A site built mostly from helices poses a chemical problem when it mixes aromatic and small nonpolar side chains with charges of both signs: a binder must cover the greasy patches without burying a charge unpaired. Here that site belongs to 6-carboxy-5,6,7,8-tetrahydropterin synthase from Novosphingobium, and the binder is an antibody Fv.

Target: MTKALTGASAILQVAHTGPDGRLHGHTYEVTGWWEGEPCAVEMQARLQSWLEKFDHQSLPPRMSRAEDIGRQCMMALGCTAVDVNRPLERLYARIEP

Starting design: VH: EVQLVESGGGLVQPGGSLRLSCAASEFTISNYSMSWVRQAPGKGLEWVSVIYYGGVTSYADSVKGRFTISRDSSKNTLYLQMNSLRAEDTAVYYCARVKPQGGLEYWGQGTLVTVSS VL: DIQMTQPPSPLFASVGDRVTITCRASQSILEFLAWYQQKPGKAPKLLIYKASNLESGVPSRFSGSGSETEFTLTISSLQPDDFATYYCQQYFTYPLTFGQGTKVEIK

Predicted starting complex, target first:
């Protein structure tokens, strides 16, 4: 049986103060995947709008790890799967049900 | 001061069409996500539609396929085209500017749409 | 869709009272909750965003608290201008959804 998943990605840039007192940034590439063939451009806009709530801020404690970001994204947007990646560091997280 | 002024409301028969306008001043409308929210008489608030600053649109299920949100940057105006109107669409319609960090930060005064035979 | 529940209206109070209005979400919305004030014949006005942040120009007697599913708007000392209907609204995800409203009336 073949399932079609629609994917959309957006960038999340998080800034936080490290132990040295300096502002540090992390860049995540967040990709949501959906069943049901929704419009990909619409899903990308929703993903981007959702991520903008966190942009350039300290993440809430429940979103401190990539897997946590993915779980919250899945809950908020109804994704079937979420990838939360830091491609420049070659670090990858995938969240599935 | 940021101002949003809705217009175009009125009495319309079921199945009819109406276009609402929301004129914006003191900011460029295409730089913000904009939303329509409605309130039936004596009832609470219901989100209707959003146009994201990038131009992508989204709709509440109750209006999807019947309503179209759009904007005209040259007139600095937001629109809501309402087709196939039903009695349950009777409401005051507000336009609002979406705050990037949350909530609907500026609202117009609203325009009344009445759908009645 | 996320359902937002406020207690039944009206809530009766006197000038000077501490007024507490609650709002419950049907699932976690983290802190992505806004509070609005609406007076008859007027548009809603944003009071609080992100559960606890006071919008510019809103009197300091208003405060918000809570996270996840339980949220509270507090008016520390009710003023005559504060008799109105108060709505909570989640913006964790679309569709945006509002509570039914809590009307604060003079006792």
């Amino acid at each position: 049986m073949t399932k079609a998943l629609t994917g959309a990605s957006a960038i999340l840039q998080v800034a936080h103060t490290g132990p040295d007192g300096r502002l540090h940034g992390h860049t995540y590439e967040v990709t949501g995947w959906w069943e049901g063939e929704p419009c990909a451009v619409e899903m990308q806009a929703r993903l981007q709008s959702w991520l903008e709530k966190f942009d350039h801020q300290s993440l809430p404690p429940r979103m401190s790890r990539a897997e946590d970001i993915g779980r919250q994204c899945m809950m908020a947007l109804g994704c079937t799967a979420v990838d939360v990646n830091r491609p420049l560091e070659r670090l990858y997280a995938r969240i599935e049900p | 001061e940021v101002q949003l002024v809705e217009s175009g409301g009125g009495l319309v028969q079921p199945g009819g069409s109406l276009r609402l306008s929301c004129a914006a001043s003191e900011f460029t409308i295409s730089n913000y996500s904009m939303s329509w929210v409605r309130q039936a008489p004596g009832k609470g608030l219901e989100w209707v539609s959003v146009i994201y600053y990038g131009g992508v649109t989204s709709y509440a299920d109750s209006v999807k396929g019947r309503f179209t949100i759009s904007r005209d940057s040259s007139k600095n105006t937001l629109y809501l085209q309402m087709n196939s109107l039903r009695a349950e669409d009777t409401a005051v319609y507000y336009c609002a500017r979406v705050k990037p960090q949350g909530g609907l930060e500026y609202w117009g005064q609203g325009t009344l749409v009445t759908v009645s035979s | 869709d996320i359902q937002m529940t406020q207690p039944p209206s009206p809530l009766f109070a006197s000038v000077g009272d501490r007024v507490t209005i609650t709002c419950r979400a049907s699932q976690s919305i983290l802190e992505f909750l806004a509070w609005y004030q609406q007076k008859p014949g007027k548009a809603p006005k944003l009071l609080i965003y992100k559960a606890s942040n006071l919008e510019s120009g809103v009197p300091s007697r208003f405060s918000g608290s809570g996270s996840e599913t339980e949220f509270t708007l507090t008016i520390s000392s009710l003023q005559p201008d504060d008799f109105a209907t108060y709505y909570c609204q989640q913006y964790f995800t679309y569709p945006l959804t509002f509570g039914q409203g809590t009307k604060v009336e003079i006792k």

All structures and outcomes here are computed predictions, and none has been confirmed by experiment. H: and L: mark the binder's heavy and light chains, and residues without a prefix belong to the target. Numbering runs sequentially along each chain. Each variant is compared with the working design, meaning the best so far.

## Variant 1: H:Ser33Gln/H:Val56Tyr

H:Ser33 in CDR-H1 has no steady contact with the target, while H:Val56 in CDR-H2 rests against Val41, Glu42 and Ala45. The H:Ser33Gln/H:Val56Tyr variant's predicted affinity decreases, and its position on the target becomes uncertain. Tyrosine may be too bulky for the valine's place on the helix, but either mutation could be responsible. Neither is kept.

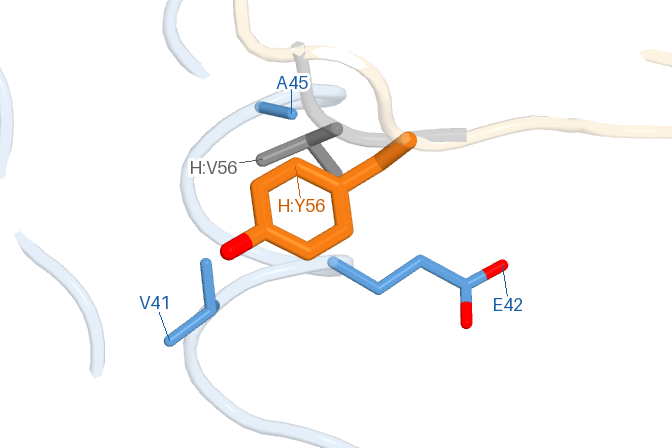
H:Val56Tyr, with the old side chain in gray, the new one in orange, and target residues Val41, Glu42 and Ala45 in blue. Each close-up shows one of several predicted models, with close polar atoms joined by dashes; a bond that most other predictions lack is treated as absent in the text.

## Variant 2: L:Ile29Val

L:Ile29Val trims one carbon from a CDR-L1 residue that makes no lasting target contact. It leaves the Fv about an equally good binder in the model. Valine makes no steady contact either, which probably explains the indifference. The working design retains isoleucine.

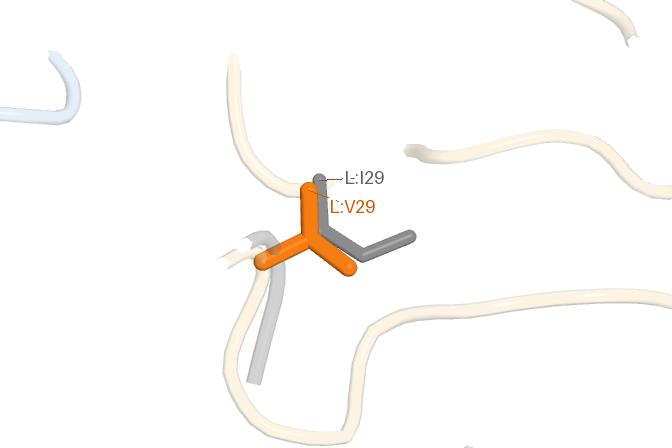
L:Ile29Val, with no target residue near enough to draw.

## Variant 3: H:Thr57Ala

H:Thr57 in CDR-H2 only grazes Glu42. Introduced into the working design, H:Thr57Ala produces a predicted gain in binding and is carried forward. Alanine still grazes Glu42, and neighboring H:Ser58 loses its hydrogen bond to Arg46, so the contacts do not explain the gain. A smaller side chain may let this stretch of the binder settle more comfortably.

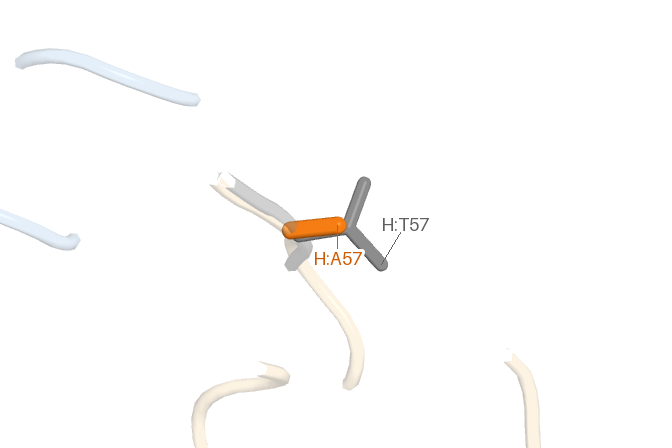
H:Thr57Ala, with no target residue within drawing range.

## Variant 4: H:Ala57Tyr/L:Tyr91Glu

H:Ala57 lightly brushes Glu42. L:Tyr91 in CDR-L3 lies against Lys53 and hydrogen-bonds to it through its own backbone. The H:Ala57Tyr/L:Tyr91Glu variant's computed affinity falls sharply, with no reliable binding geometry, and both mutations are dropped. Glutamate could in principle pair with lysine, but a double mutation cannot reveal what either change does alone.

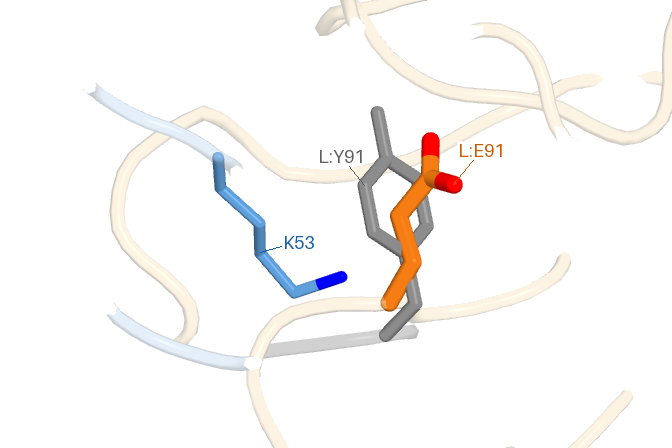
L:Tyr91Glu beside the target's Lys53.

## Variant 5: H:Ala57Tyr

H:Ala57Tyr now comes alone, replacing the methyl group of a residue that scarcely reaches Glu42 with an aromatic side chain. It leaves the Fv a much weaker predicted binder, without a dependable pose, and alanine stays. The ring probably crowds its surroundings. This mutation suffices to account for the previous loss, so the effect of L:Tyr91Glu remains unknown.

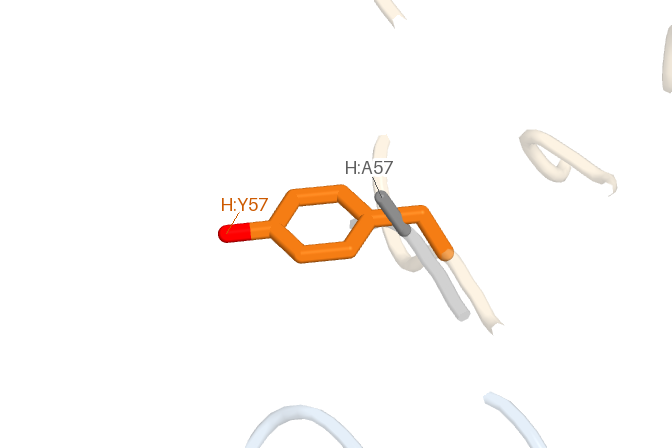
H:Ala57Tyr laid onto the earlier design's pose, with no target residue close enough to show.

## Variant 6: L:Leu30Ser

L:Leu30 in CDR-L1 nestles among Phe54, Arg62 and Gln72. Introducing L:Leu30Ser produces a large loss in modelled binding, and the complex can no longer be placed with confidence. Serine is probably too short and polar to cover the phenylalanine ring and the carbon stems of the other two side chains. Leucine is retained.

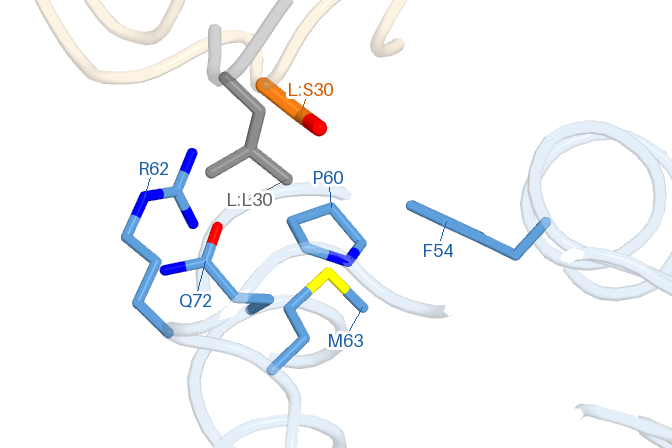
L:Leu30Ser among target residues Phe54, Pro60, Arg62, Met63 and Gln72.

## Variant 7: H:Tyr52Asn

H:Tyr52 in CDR-H2 lies across Ala45, Arg46 and Ser49, on one face of a helix. The H:Tyr52Asn variant's predicted affinity drops steeply, and no trustworthy pose emerges. Small residues such as alanine and serine leave a shallow surface that a ring can cover, and asparagine likely lacks the necessary area. The mutation is discarded.

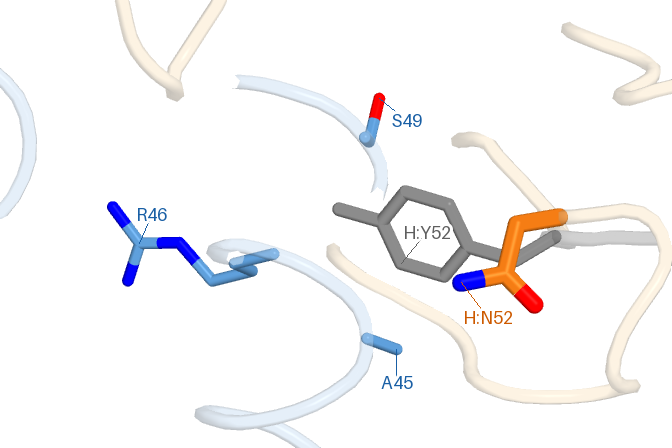
H:Tyr52Asn overlaid on the earlier pose, near target residues Ala45, Arg46 and Ser49.

## Variant 8: L:Glu31Tyr

L:Glu31 in CDR-L1 makes only glancing contact with Pro60. L:Glu31Tyr leaves the Fv's expected binding about as strong as before. The new ring sits against Pro60, but the backbone hydrogen bond from L:Tyr91 to Lys53 disappears. The two changes may offset each other, and glutamate stays in the working design.

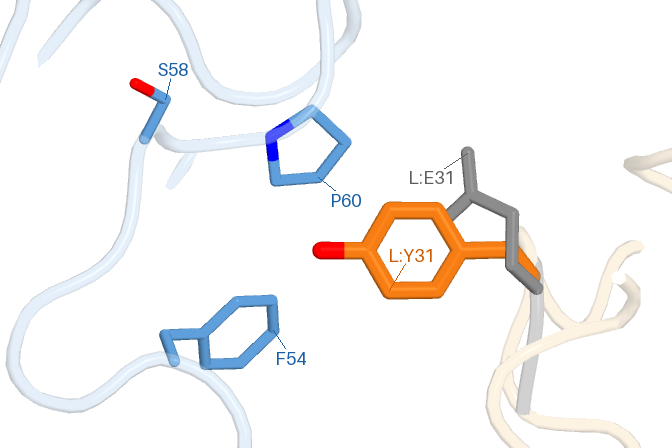
L:Glu31Tyr with the target's Phe54, Ser58 and Pro60.

## Variant 9: H:Tyr52Arg

H:Tyr52Arg exchanges the ring covering Ala45, Arg46 and Ser49 for a long, positively charged side chain. In the working design it produces a large predicted loss in binding and is set aside. With no credible pose, the reason is an inference: flexible arginine may replace the ring's surface poorly, and it would bring a like charge near Arg46.

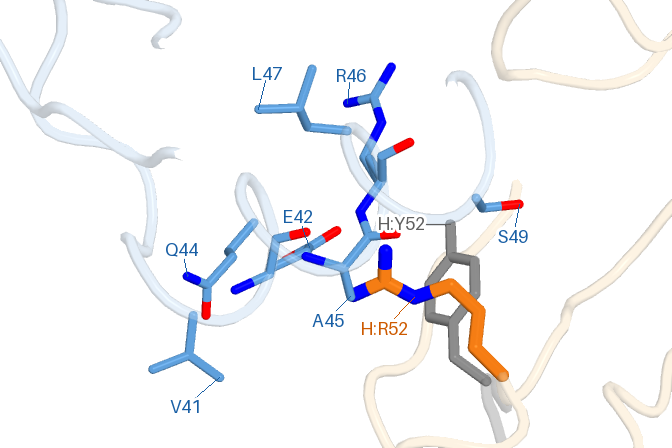
H:Tyr52Arg placed on the earlier pose, with target residues including Glu42, Ala45, Arg46 and Ser49.

## Variant 10: H:Ala57Ile

H:Ala57Ile puts a branched hydrocarbon where alanine just skims Glu42. The variant's modelled affinity decreases greatly, and its docking is unresolved, so alanine remains. Threonine, tyrosine and isoleucine differ in polarity, yet all fare worse than alanine, which suggests that size is the constraint.

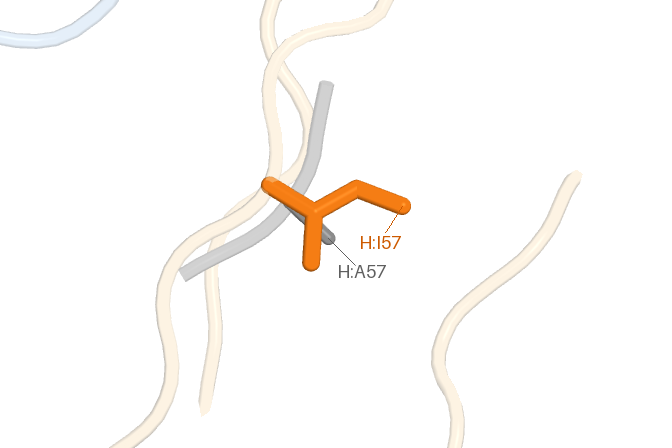
H:Ala57Ile on the earlier design's pose, with no target residue near enough to appear.

## Variant 11: L:Tyr91His

L:Tyr91 presses against Lys53 and holds it with a backbone hydrogen bond. L:Tyr91His makes the Fv a stronger predicted binder and joins the working design. Histidine preserves the hydrogen bond but gives up the packing. No new contact accounts for the gain, though a smaller polar ring may be easier to accommodate here.

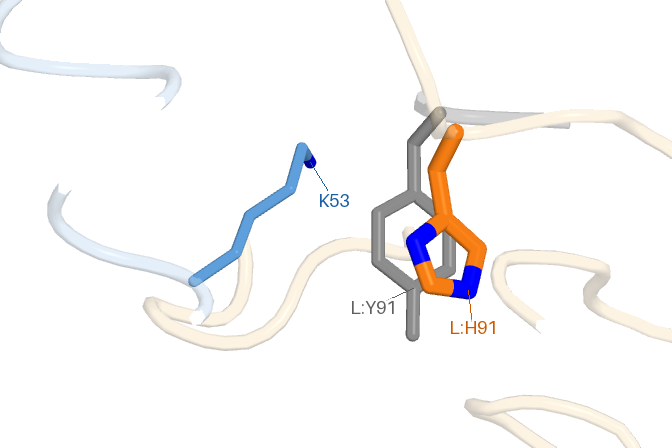
L:Tyr91His next to Lys53 of the target.

## Variant 12: H:Leu104Pro

H:Leu104 in CDR-H3 has no consistent partner on the target. Introduced into the working design, H:Leu104Pro produces essentially no net change in computed binding. Proline also finds no steady contact, and the loop apparently tolerates its restricted backbone. The mutation is not carried forward.

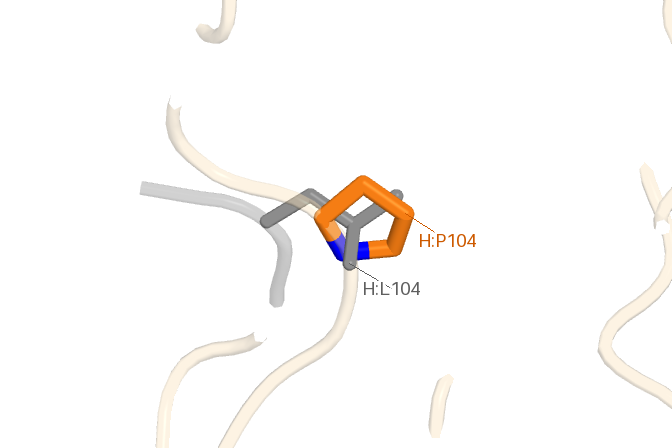
H:Leu104Pro, with no target residue close enough to include.

## Variant 13: L:Thr93Leu

L:Thr93 in CDR-L3 touches Ala76 and hydrogen-bonds to that residue's backbone. The L:Thr93Leu variant's predicted affinity decreases sharply, leaving no well-defined pose. Leucine adds bulk and has no hydroxyl, so it probably deprives a target backbone group of its polar partner. Threonine is kept.

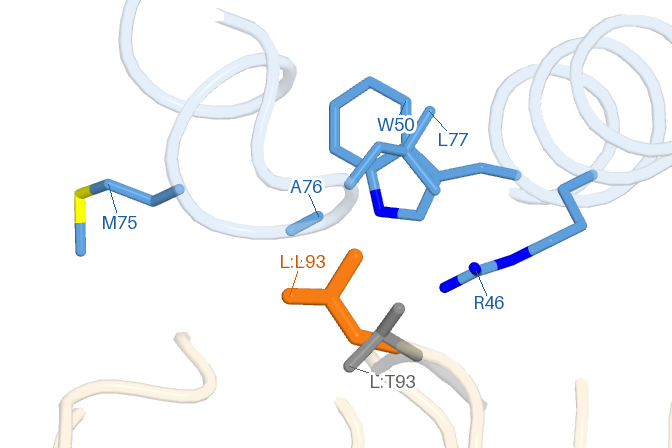
L:Thr93Leu superimposed on the earlier pose, with target residues Arg46, Trp50, Met75, Ala76 and Leu77.

## Variant 14: H:Tyr52Ile

H:Tyr52Ile substitutes a compact nonpolar side chain for the ring spanning Ala45, Arg46 and Ser49. It leaves the Fv a weaker binder in the prediction, and tyrosine stays.

Isoleucine still meets Ala45 and Arg46 but misses Ser49. Nearby, H:Val56 trades Val41 for Arg46, the H:Ala57 backbone gains a hydrogen bond to Arg46, and H:Ser58 loses its bond to Glu42. The setback is milder than with asparagine or arginine, suggesting that nonpolar bulk does part of the ring's job.

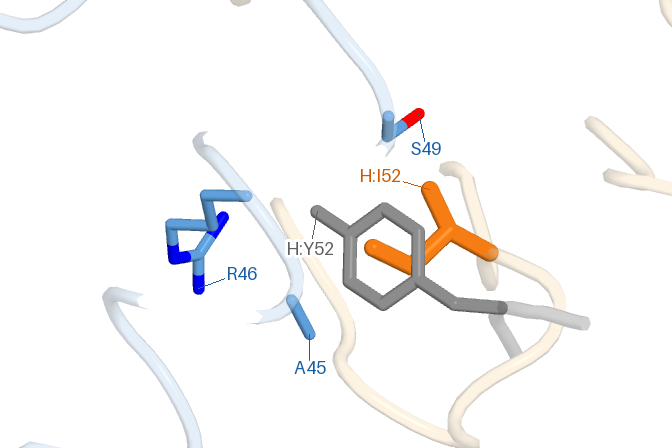
H:Tyr52Ile facing the target's Ala45, Arg46 and Ser49.

## Variant 15: H:Ala57Met/L:Leu30Glu

H:Ala57 has marginal contact with Glu42, and L:Leu30 now leans on Arg62 and Gln72. Introducing H:Ala57Met/L:Leu30Glu produces a large loss in predicted binding, with no reliable arrangement of the complex. Both mutations are dropped. Their effects cannot be separated, but each echoes an earlier setback: enlarging H:Ala57, and making L:Leu30 polar.

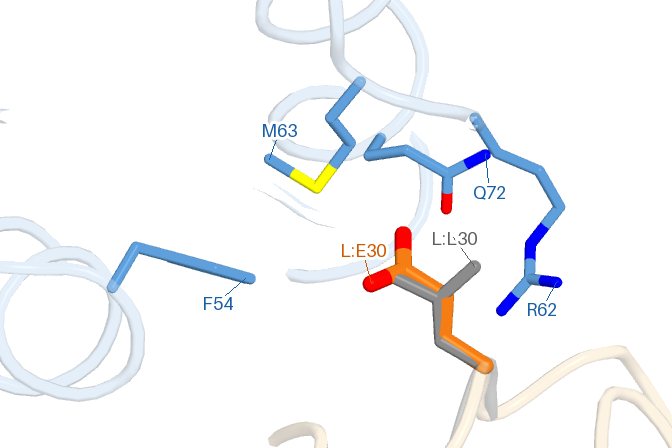
L:Leu30Glu laid onto the earlier pose, among target residues Phe54, Arg62, Met63 and Gln72.

## Variant 16: L:Leu30Phe/L:Phe92Asn

L:Leu30 contacts Arg62 and Gln72. L:Phe92 in CDR-L3 sits against Trp50 and Ala76, with its backbone hydrogen-bonded to Trp50. The L:Leu30Phe/L:Phe92Asn variant's modelled affinity decreases, so the working design is unchanged.

L:Phe30 keeps the leucine's partners and adds Phe54, Pro60 and Met63. L:Asn92 hydrogen-bonds to Trp50 but loses the packing on Trp50 and Ala76. That loss may outweigh the added contacts, although the new ring could itself be unfavorable.

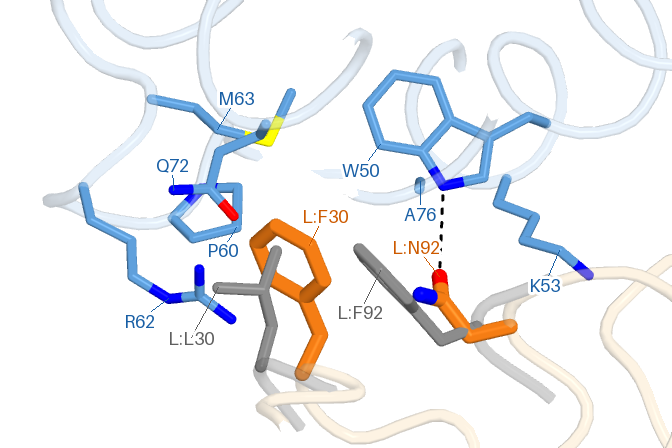
L:Leu30Phe/L:Phe92Asn with target residues including Trp50, Pro60, Arg62, Met63, Gln72 and Ala76.

## Variant 17: H:Ser33Arg/L:Phe92Trp

H:Ser33 still lacks a steady partner, while L:Phe92 touches Trp50 and Ala76 and makes its backbone hydrogen bond to Trp50. H:Ser33Arg/L:Phe92Trp leaves the Fv a stronger predicted binder, and both mutations are kept.

H:Arg33 lies against Ser49, hydrogen-bonds to it, and forms a salt bridge with Glu52. L:Trp92 lacks the backbone bond but spreads over Trp50, Lys53, Phe54, Gln72 and Ala76. Elsewhere, H:Pro100 comes into contact with Glu52, and L:Leu30 leaves Arg62. Charge pairing and broader aromatic coverage are both plausible sources of the gain, and neither is tested alone.

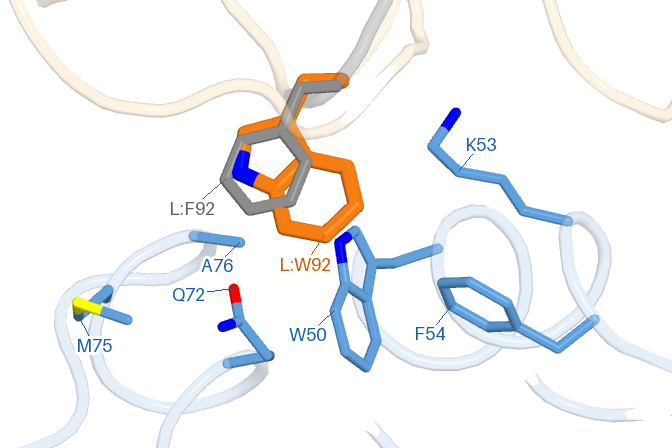
L:Phe92Trp amid the target's Trp50, Lys53, Phe54, Gln72, Met75 and Ala76.

## The resulting design

The best design overall carries H:Ser33Arg/H:Thr57Ala/L:Tyr91His/L:Phe92Trp. It is predicted to bind far better than the starting design, and its interface is modelled with moderate confidence.

Final design: VH: EVQLVESGGGLVQPGGSLRLSCAASEFTISNYRMSWVRQAPGKGLEWVSVIYYGGVASYADSVKGRFTISRDSSKNTLYLQMNSLRAEDTAVYYCARVKPQGGLEYWGQGTLVTVSS VL: DIQMTQPPSPLFASVGDRVTITCRASQSILEFLAWYQQKPGKAPKLLIYKASNLESGVPSRFSGSGSETEFTLTISSLQPDDFATYYCQQHWTYPLTFGQGTKVEIK

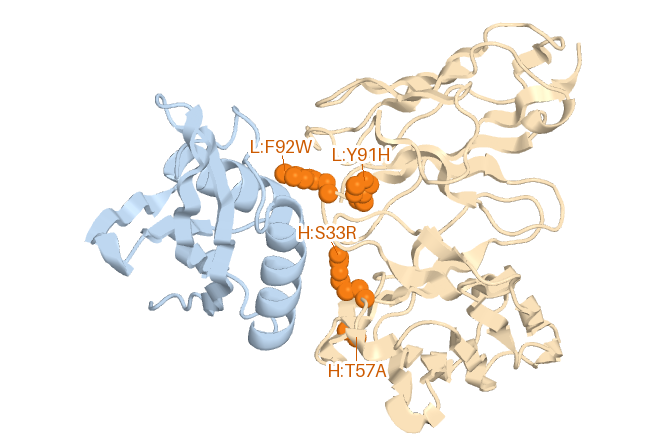
The whole final complex, with the target in pale blue, the binder in pale orange, and side chains that differ from the start as orange spheres.

Along the target helix from Val41 to Glu52, the predictions favor an aromatic ring at H:52 and a very small residue at H:57. Valine at H:56 covers nearby surface, while H:Tyr53 and H:Ser58 hydrogen-bond to Glu52 and Glu42, respectively. Arginine at H:33 complements Glu52, although its support comes only in combination with tryptophan at L:92.

Around Trp50, Phe54, Gln72 and Ala76, they favor that broad ring at L:92, nonpolar leucine at L:30, and threonine at L:93 to bond with the target backbone. Lys53 is met by the ring of L:Phe32 and the backbone of L:91, where histidine is preferred to tyrosine, and the framework residue L:Glu68 pairs with Arg62.

The predictions argue against enlarging H:Ala57, replacing the ring of H:Tyr52, putting a small polar residue at L:30, or trading the hydroxyl of L:Thr93 for hydrocarbon bulk. They also caution against judging by contacts alone, since added contacts need not help and a residue that hardly meets the target can matter greatly.